# Mutating a nanobody against a bacterial BON domain-containing protein

The target was a bacterial BON domain-containing protein, or possibly one domain of it: MNNASDDSGTQNTGQSTMPTYQIRLQGHLSPQWTAWFEELTITSEANGVTVLTGPVVDQAALYGLLRKVRNLGMPLLSVMQIAGDAEDQ

The starting binder was a nanobody (VHH) of 119 residues: EVQLVESGGGVVQPGGSLRLSCAASGSTDDILAMYWYRQAAGIERELIATISDNGAIYYVDSVKGRFTISRDNSENTMYLQMNSLRAEDTGLYYCAALLLENERVNTYWGQGTLVTVSS

Modelled complex:
């Protein structure tokens, strides 16, 4: 709840604290799509879940990433910001 | 931004049915996906179903075949039809929506609607 989108002003320009996102999709991501996500680690979990993890340098990069995710046609289970930038709380 | 209002919760006997609704208002064109979560007492909130803006649907195994998620775009309302209810389905059911706004990803939550399946 108090992680990223609360009142504490989360926008930060520090390069050493670049936010990391974890996106979970239902289904297997074919190898032909992996080039779309060059900066991300792609892993598989049980239950047929694909996880995309990695740094997202700014908000425009996040938008571009989510457009690519939409085009896969896979159910979007979650988008989570992982605690790499919580120090600016 | 969006506001989400759940309704349709109540008390039913095992084997009964309920239909939950989640009415969305505000910037509903920006919604990437909508979700139903449930929370039983003393347990973390769990995702049980989602419907993405491209129409892709997911259910957790414990509700597959019993629950159906749908969305009425003309009314900006998501539904959860819950059939063959069991005591383990008792809990507070939340609607959530994931939006892309001004190049930010934001999640909005409703206040929840209580479902009690009592013997």
């Amino acid at each position: 709840m108090n992680n990223a989108s609360d009142d504490s002003g989360t926008q930060n320009t520090g390069q050493s604290t670049m936010p990391t996102y974890q996106i979970r999709l239902q289904g297997h991501l074919s190898p032909q799509w992996t080039a779309w996500f060059e900066e991300l680690t792609i892993t598989s979990e049980a239950n047929g879940v694909t996880v995309l993890t990695g740094p997202v340098v700014d908000q425009a990069a996040l938008y571009g990433l989510l457009r690519k995710v939409r085009n896969l046609g896979m159910p979007l289970l979650s988008v989570m910001q992982i605690a790499g930038d919580a120090e600016d709380q | 931004e969006v506001q989400l209002v759940e309704s349709g919760g109540g008390v039913v006997q095992p084997g009964g049915s309920l239909r939950l609704s989640c009415a969305a208002s505000g910037s509903t064109d920006d919604i990437l996906a909508m979700y139903w979560y449930r929370q039983a007492a003393g347990i973390e909130r769990e995702l049980i179903a989602t419907i993405s803006d491209n129409g892709a649907i997911y259910y957790v195994d414990s509700v597959k075949g019993r629950f159906t998620i749908s969305r009425d775009n003309s009314e900006n309302t998501m539904y959860l039809q819950m059939n063959s209810l069991r005591a383990e389905d008792t809990g507070l059911y939340y609607c959530a929506a994931l939006l892309l706004e001004n190049e930010r990803v934001n999640t909005y939550w409703g206040q929840g609607t209580l479902v009690t399946v009592s013997s």

The site on the target combined a helix, including Gln59 through Arg70, a loop from Gly73 to Leu76, and the strand residues Gln26, Leu77 and Val79. The binder's CDR1 and CDR2 faced mainly the loop and its flanks, while CDR3 reached along the helix. Numbering is sequential along each chain and follows no antibody scheme.

All structures and binding outcomes here were computed, and none was measured. Each mutant was made from, and compared with, the best design so far, called the template.

## Around the target's helix and loop

The first mutant was L32Y/S52A. Binder Leu32 had only grazed target Leu66 and Arg70, and Ser52 had hydrogen-bonded to the backbone of target Leu76. Introduced together, the mutations were a predicted improvement for binding, and the mutant became the template. Tyr32 lay against target Arg70 and Leu76 and hydrogen-bonded to the Arg70 backbone, while Ala52 made no lasting contact. The pose shifted, giving binder Val105 a backbone hydrogen bond to target Gln59 and costing binder Asn54 its bond to Arg70. The ring may have filled space that leucine left open, but neither mutation was tested alone.

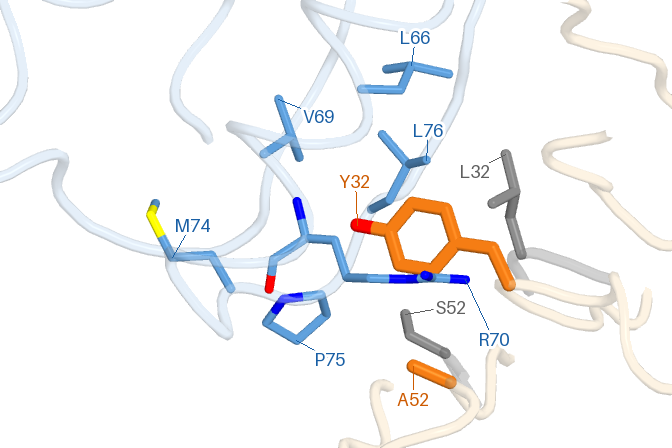
L32Y/S52A near target Leu66, Arg70 and Leu76, with old side chains gray, new ones orange and target residues blue. Throughout, dashed lines are the polar contacts of just the one model drawn; only those that persist from model to model count as bonds in the text.

L98T replaced a leucine that rested on target Val79. There was reason to expect much weaker binding from this mutant. It could not be placed reliably on the target, perhaps because the shorter, more polar threonine covered the hydrophobic surface poorly.

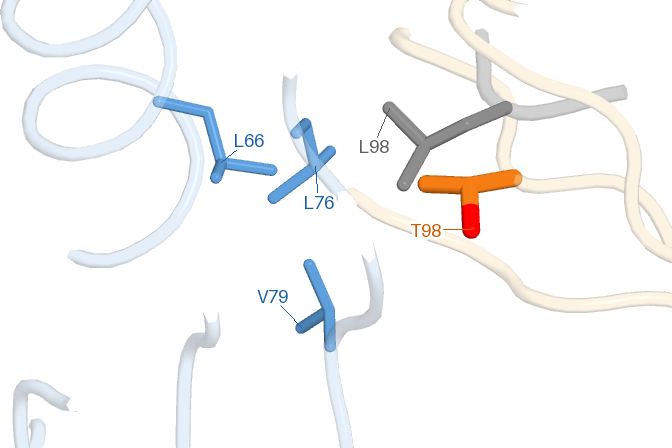
L98T beside target Leu66, Leu76 and Val79.

I31E/D53I changed Ile31, which had no regular partner, and Asp53, which formed a salt bridge with target Arg70. Predicted binding worsened sharply, and no dependable pose emerged. Isoleucine cannot pair with arginine's charge, which offered a likely explanation, although Glu31 may have contributed.

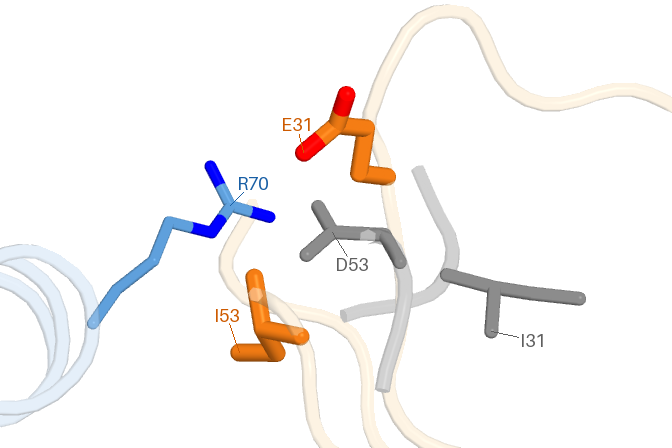
I31E/D53I near target Arg70, with the mutant laid onto the template's pose.

In Y32E/V105Y, the original Tyr32 had engaged target Arg70 and Leu76, and Val105 had met target Gln59, Leu62, Tyr63 and Leu66. With both mutations in place, the binder was predicted to bind far more loosely. It took a different pose, with Glu32 against target Trp36 and Tyr105 against target Arg67. Either a charge beside Leu76 or extra bulk against the helix could have displaced it.

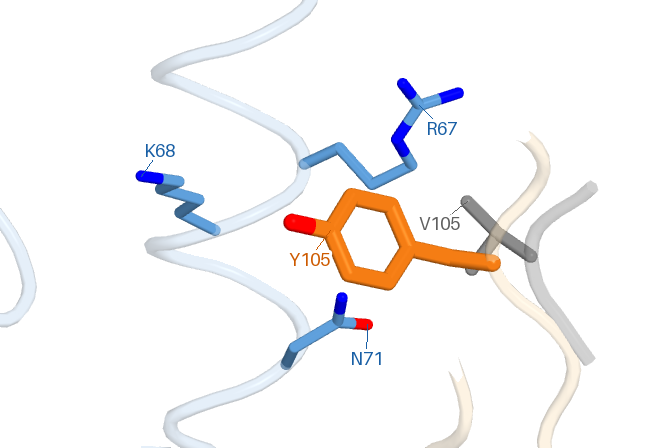
V105Y near target Arg67, Lys68 and Asn71, with the old binder laid onto the new pose.

L100Y altered a leucine seated against target Tyr63 and Leu66. When evaluated, it hurt computed binding badly. The complex was too uncertain to assign contacts, but a long, rigid ring plausibly did not fit against this part of the helix.

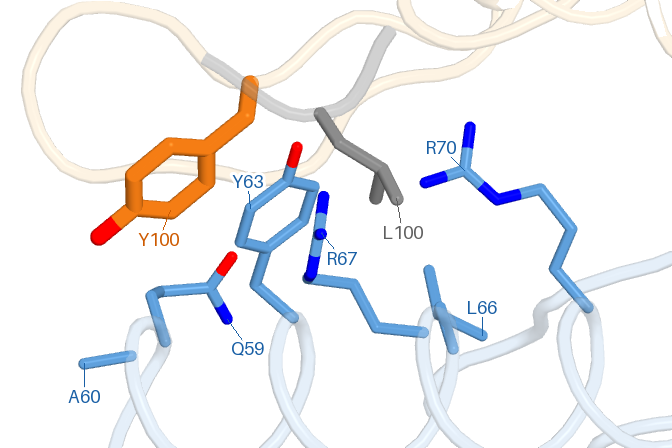
L100Y among target residues including Tyr63, Leu66, Arg67 and Arg70.

## The loop, the strands and neighboring contacts

Y35F/L100I changed Tyr35, which hydrogen-bonded to the backbone of target Leu76, along with the same leucine on target Tyr63 and Leu66. In this binder, the pair was a large predicted setback, and no convincing pose was found. Phenylalanine lacks the bonding hydroxyl, and isoleucine branches closer to the backbone than leucine does. Either difference might have been responsible.

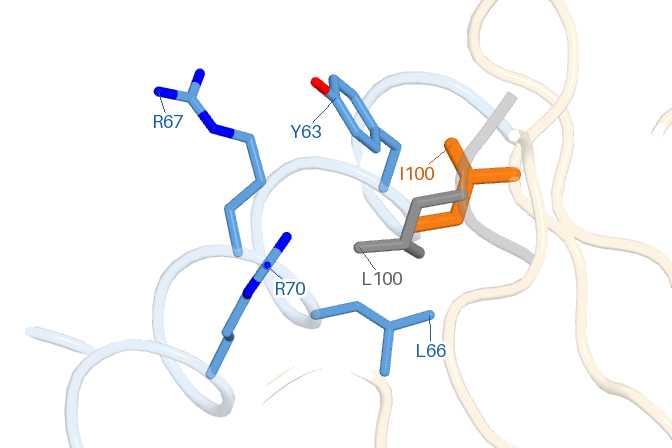
L100I beside target Tyr63, Leu66, Arg67 and Arg70.

Y35R changed only the tyrosine bonded to target Leu76. It was expected to make binding much weaker, and the binder's placement became uncertain. Arginine can donate hydrogen bonds, but its flexible, charged side chain probably suited this leucine-rich surface poorly.

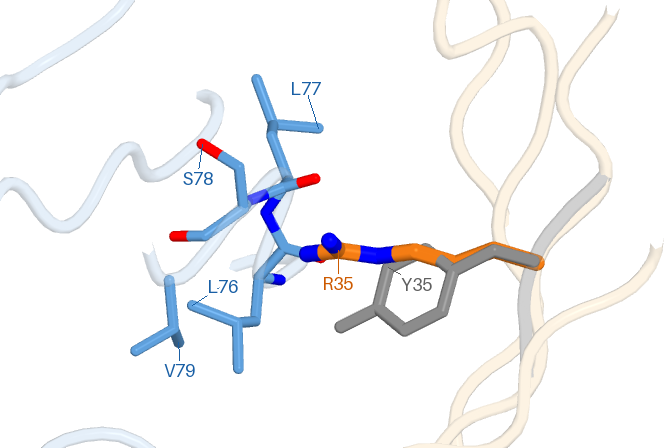
Y35R near target Leu76 through Val79, with the mutant laid onto the template's pose.

A56W replaced an alanine that just brushed target Gly73 and Pro75. Modelled binding worsened greatly. Trp56 made fuller contact with both residues, so the contacts did not explain the result.

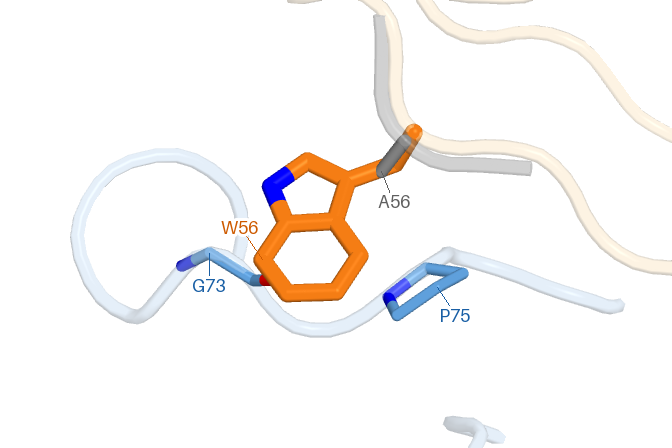
A56W beside target Gly73 and Pro75.

Y58F/L98S altered Tyr58, which spanned target Gln26, Pro75 and Leu77, and Leu98, which covered target Val79. Once these mutations were made, the binder was predicted to bind much more loosely, with no trustworthy pose. The resemblance to L98T suggested that a small polar residue at position 98 was again at fault, although the effect of Y58F could not be separated.

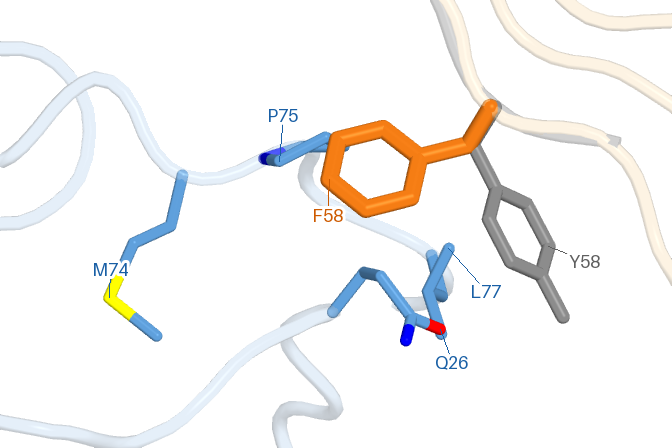
Y58F near target Gln26, Met74, Pro75 and Leu77, with the mutant laid onto the template's pose.

Y35M again replaced the tyrosine bonded to the backbone of target Leu76. On evaluation, it hurt predicted binding. Met35 found no consistent partner, and the pose shifted. Binder Thr50 gained a hydrogen bond to the backbone of target Leu77, and binder Asn54 and Ala56 met target Pro75, but binder Leu47 and Tyr58 lost touch with target Leu77 and Gln26, respectively. The new contacts may have partly offset the missing bond.

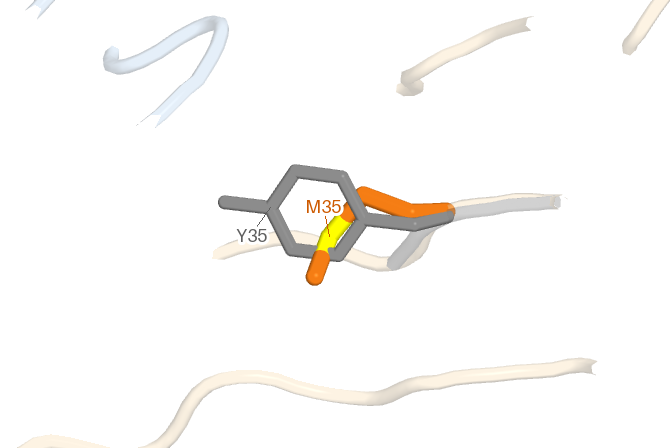
Y35M, with the old binder laid onto the new pose and no target residue near enough to draw.

## The CDR3 rim and other contacts

Y32I/R104L changed the tyrosine on target Arg70 and Leu76 and an arginine that skimmed target Gln59 and Tyr63. Together they were a severe setback for modelled binding. No reliable pose remained. Losing the Tyr32 ring and its hydrogen bond was a plausible cause, but R104L could also have mattered.

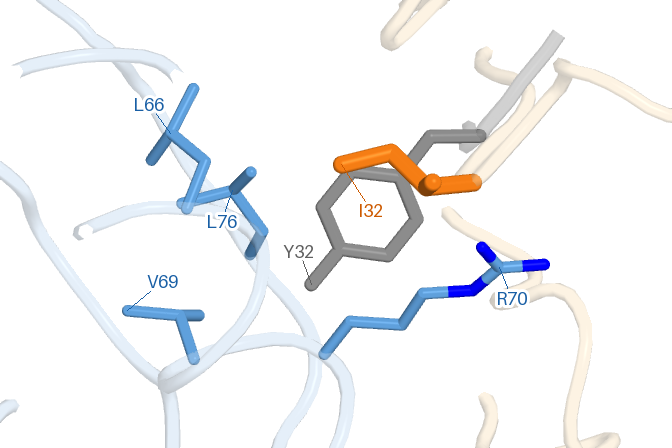
Y32I beside target Leu66, Val69, Arg70 and Leu76.

Y58M/E103I replaced Tyr58, on target Gln26, Pro75 and Leu77, and Glu103, in faint contact with target Gln59, Ala60 and Tyr63. There was reason to expect weaker binding. Met58 kept only Leu77, while Ile103 settled against Ala60 and Tyr63. Contacts formed elsewhere with target Met74 and Pro75, but binder Tyr35 lost its hydrogen bond and binder Leu47 left Leu77. Methionine may have been too narrow to stand in for the ring, though the mutations were not separated.

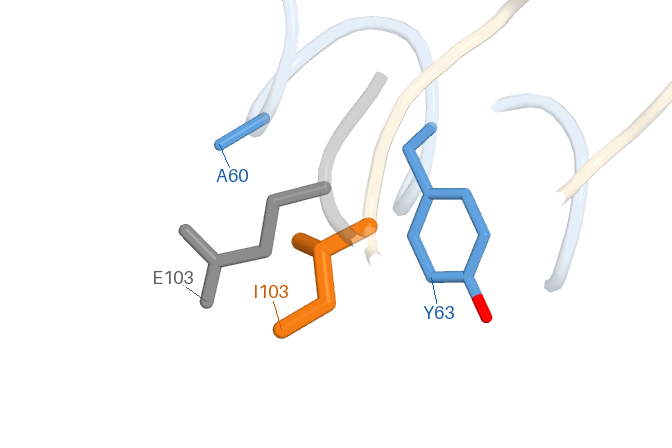
E103I beside target Ala60 and Tyr63.

E101A shortened a glutamate that lightly touched target Tyr63. Predicted binding improved, and the mutation joined L32Y/S52A in the template. Ala101 touched Tyr63 just as lightly, so direct contacts did not account for the gain. Removing a charge with no evident partner on the target may have helped.

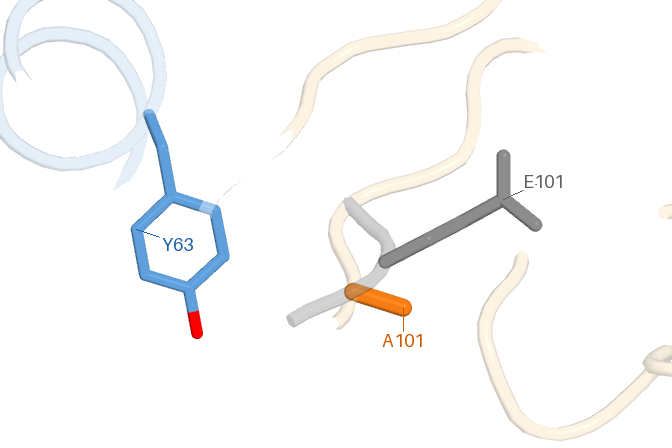
E101A beside target Tyr63.

N102G/R104L changed Asn102, which had no persistent contact, and Arg104, at the fringe of target Gln59, Tyr63 and Asp88. Carrying this pair, the binder was expected to bind far more loosely. Gly102 grazed Tyr63 and Leu104 leaned on Gln59, which did little to explain the loss. Glycine may have loosened CDR3, or the arginine may have mattered, since both mutants containing R104L fared badly.

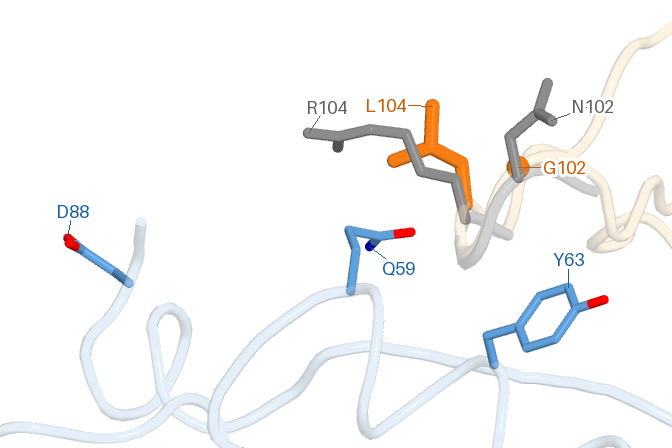
N102G/R104L near target Gln59, Tyr63 and Asp88.

## Around target Pro75, Leu76 and Leu77

Y58R replaced the tyrosine lying across target Gln26, Pro75 and Leu77. Evaluated alone, it hurt predicted binding severely and left the pose unresolved. A flexible, charged chain was probably a poor substitute for a flat ring over proline and leucine.

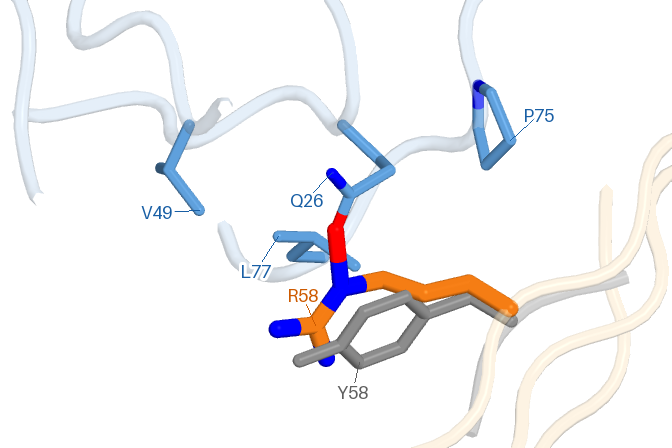
Y58R near target Gln26, Val49, Pro75 and Leu77.

Y35W/I57Y changed the tyrosine bonded to target Leu76 and an isoleucine that scarcely reached target Pro75. Introduced into this binder, the pair was a predicted improvement, and both mutations entered the template. Trp35 kept the backbone hydrogen bond and also pressed against Leu76, whereas Tyr57 stayed peripheral. Binder Ala33 met Leu76, Ala52 met Pro75, and Asn54 hydrogen-bonded to the backbone of target Gly73. The indole, which combines a hydrogen bond donor with a broad nonpolar face, may have seated the target's loop more snugly.

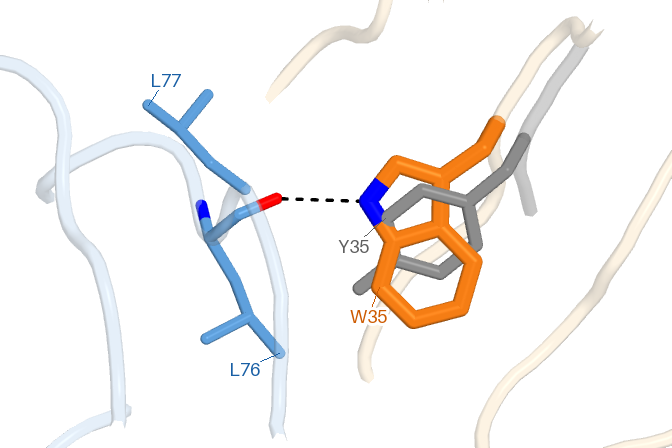
Y35W beside target Leu76 and Leu77.

W35Y kept Tyr57 but reverted the tryptophan that both bonded to and covered target Leu76. It was expected to make binding much weaker. Tyr35 retained the hydrogen bond but not the nonpolar contact, and the contacts gained by binder Ala33, Ala52 and Asn54 disappeared. This single mutation pointed to Trp35, rather than Tyr57 alone, as the source of the preceding gain.

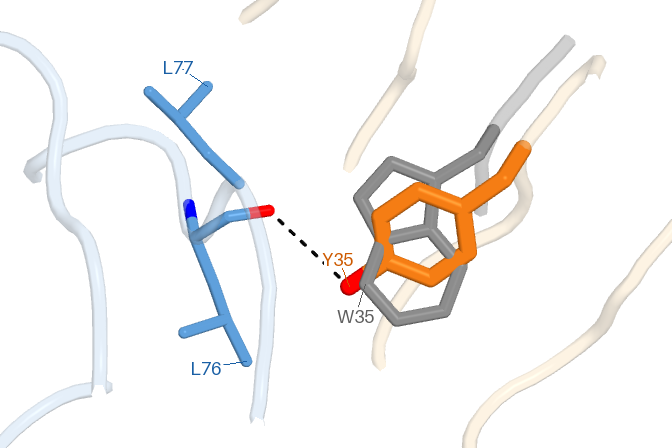
W35Y beside target Leu76 and Leu77.

A33Y/E103F enlarged Ala33, on target Leu76, and Glu103, which by then rested against target Ala60 and Tyr63. Computed binding worsened greatly. Tyr33 contacted target Pro75 and Leu76 and bonded to the Leu76 backbone, while Phe103 kept the glutamate's partners. Binder Tyr58 gained interactions with target Gln26 and Pro75, but binder Ala52, Asn54 and Ala56 lost their hold on the target's loop. Tyr33 may have wedged CDR2 away, although a cost from Phe103 could not be excluded.

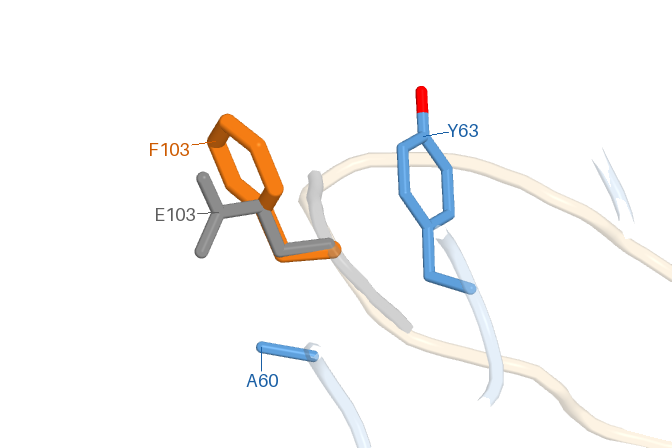
E103F beside target Ala60 and Tyr63.

## What the target wants from a binder

The best design carried L32Y/Y35W/S52A/I57Y/E101A, had a confidently modelled interface, and was predicted to bind far better than the start: EVQLVESGGGVVQPGGSLRLSCAASGSTDDIYAMWWYRQAAGIERELIATIADNGAYYYVDSVKGRFTISRDNSENTMYLQMNSLRAEDTGLYYCAALLLANERVNTYWGQGTLVTVSS

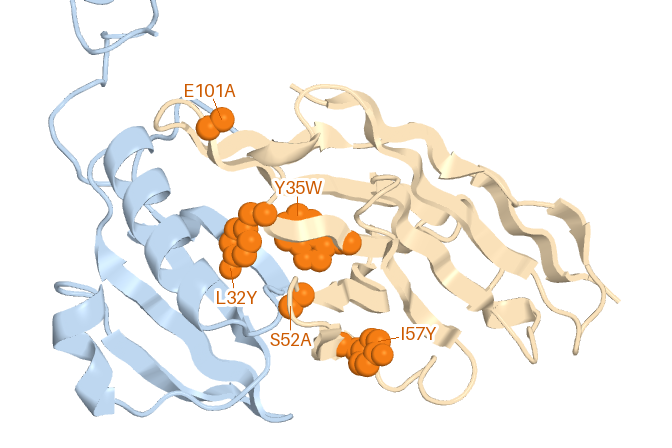
The final complex, with the target pale blue, the binder pale orange and side chains that differ from the start as orange spheres.

The predictions favored aromatic residues around the target's loop: tyrosine at binder position 32 against target Arg70 and Leu76, tryptophan at 35 to cover Leu76 and bond to its backbone, and tyrosine at 58 over target Gln26 and Leu77. They also favored keeping the aliphatic binder residues Leu98, Leu100 and Val105 on the hydrophobic patch of target Leu62, Tyr63, Leu66 and Val79, and binder Asp53 opposite Arg70. Alanine was preferred at binder positions 56 and 101. The evidence for positions 32, 53 and 105 came only from double mutants and was less direct.

The predictions argued against small polar residues at binder position 98, arginine at 35 or 58, methionine at 35, and large rings at 56 or 100, and possibly at 33 or 105. Extra contact alone was not enough: they favored side chains that fitted their own site while preserving their neighbors' hold on the target.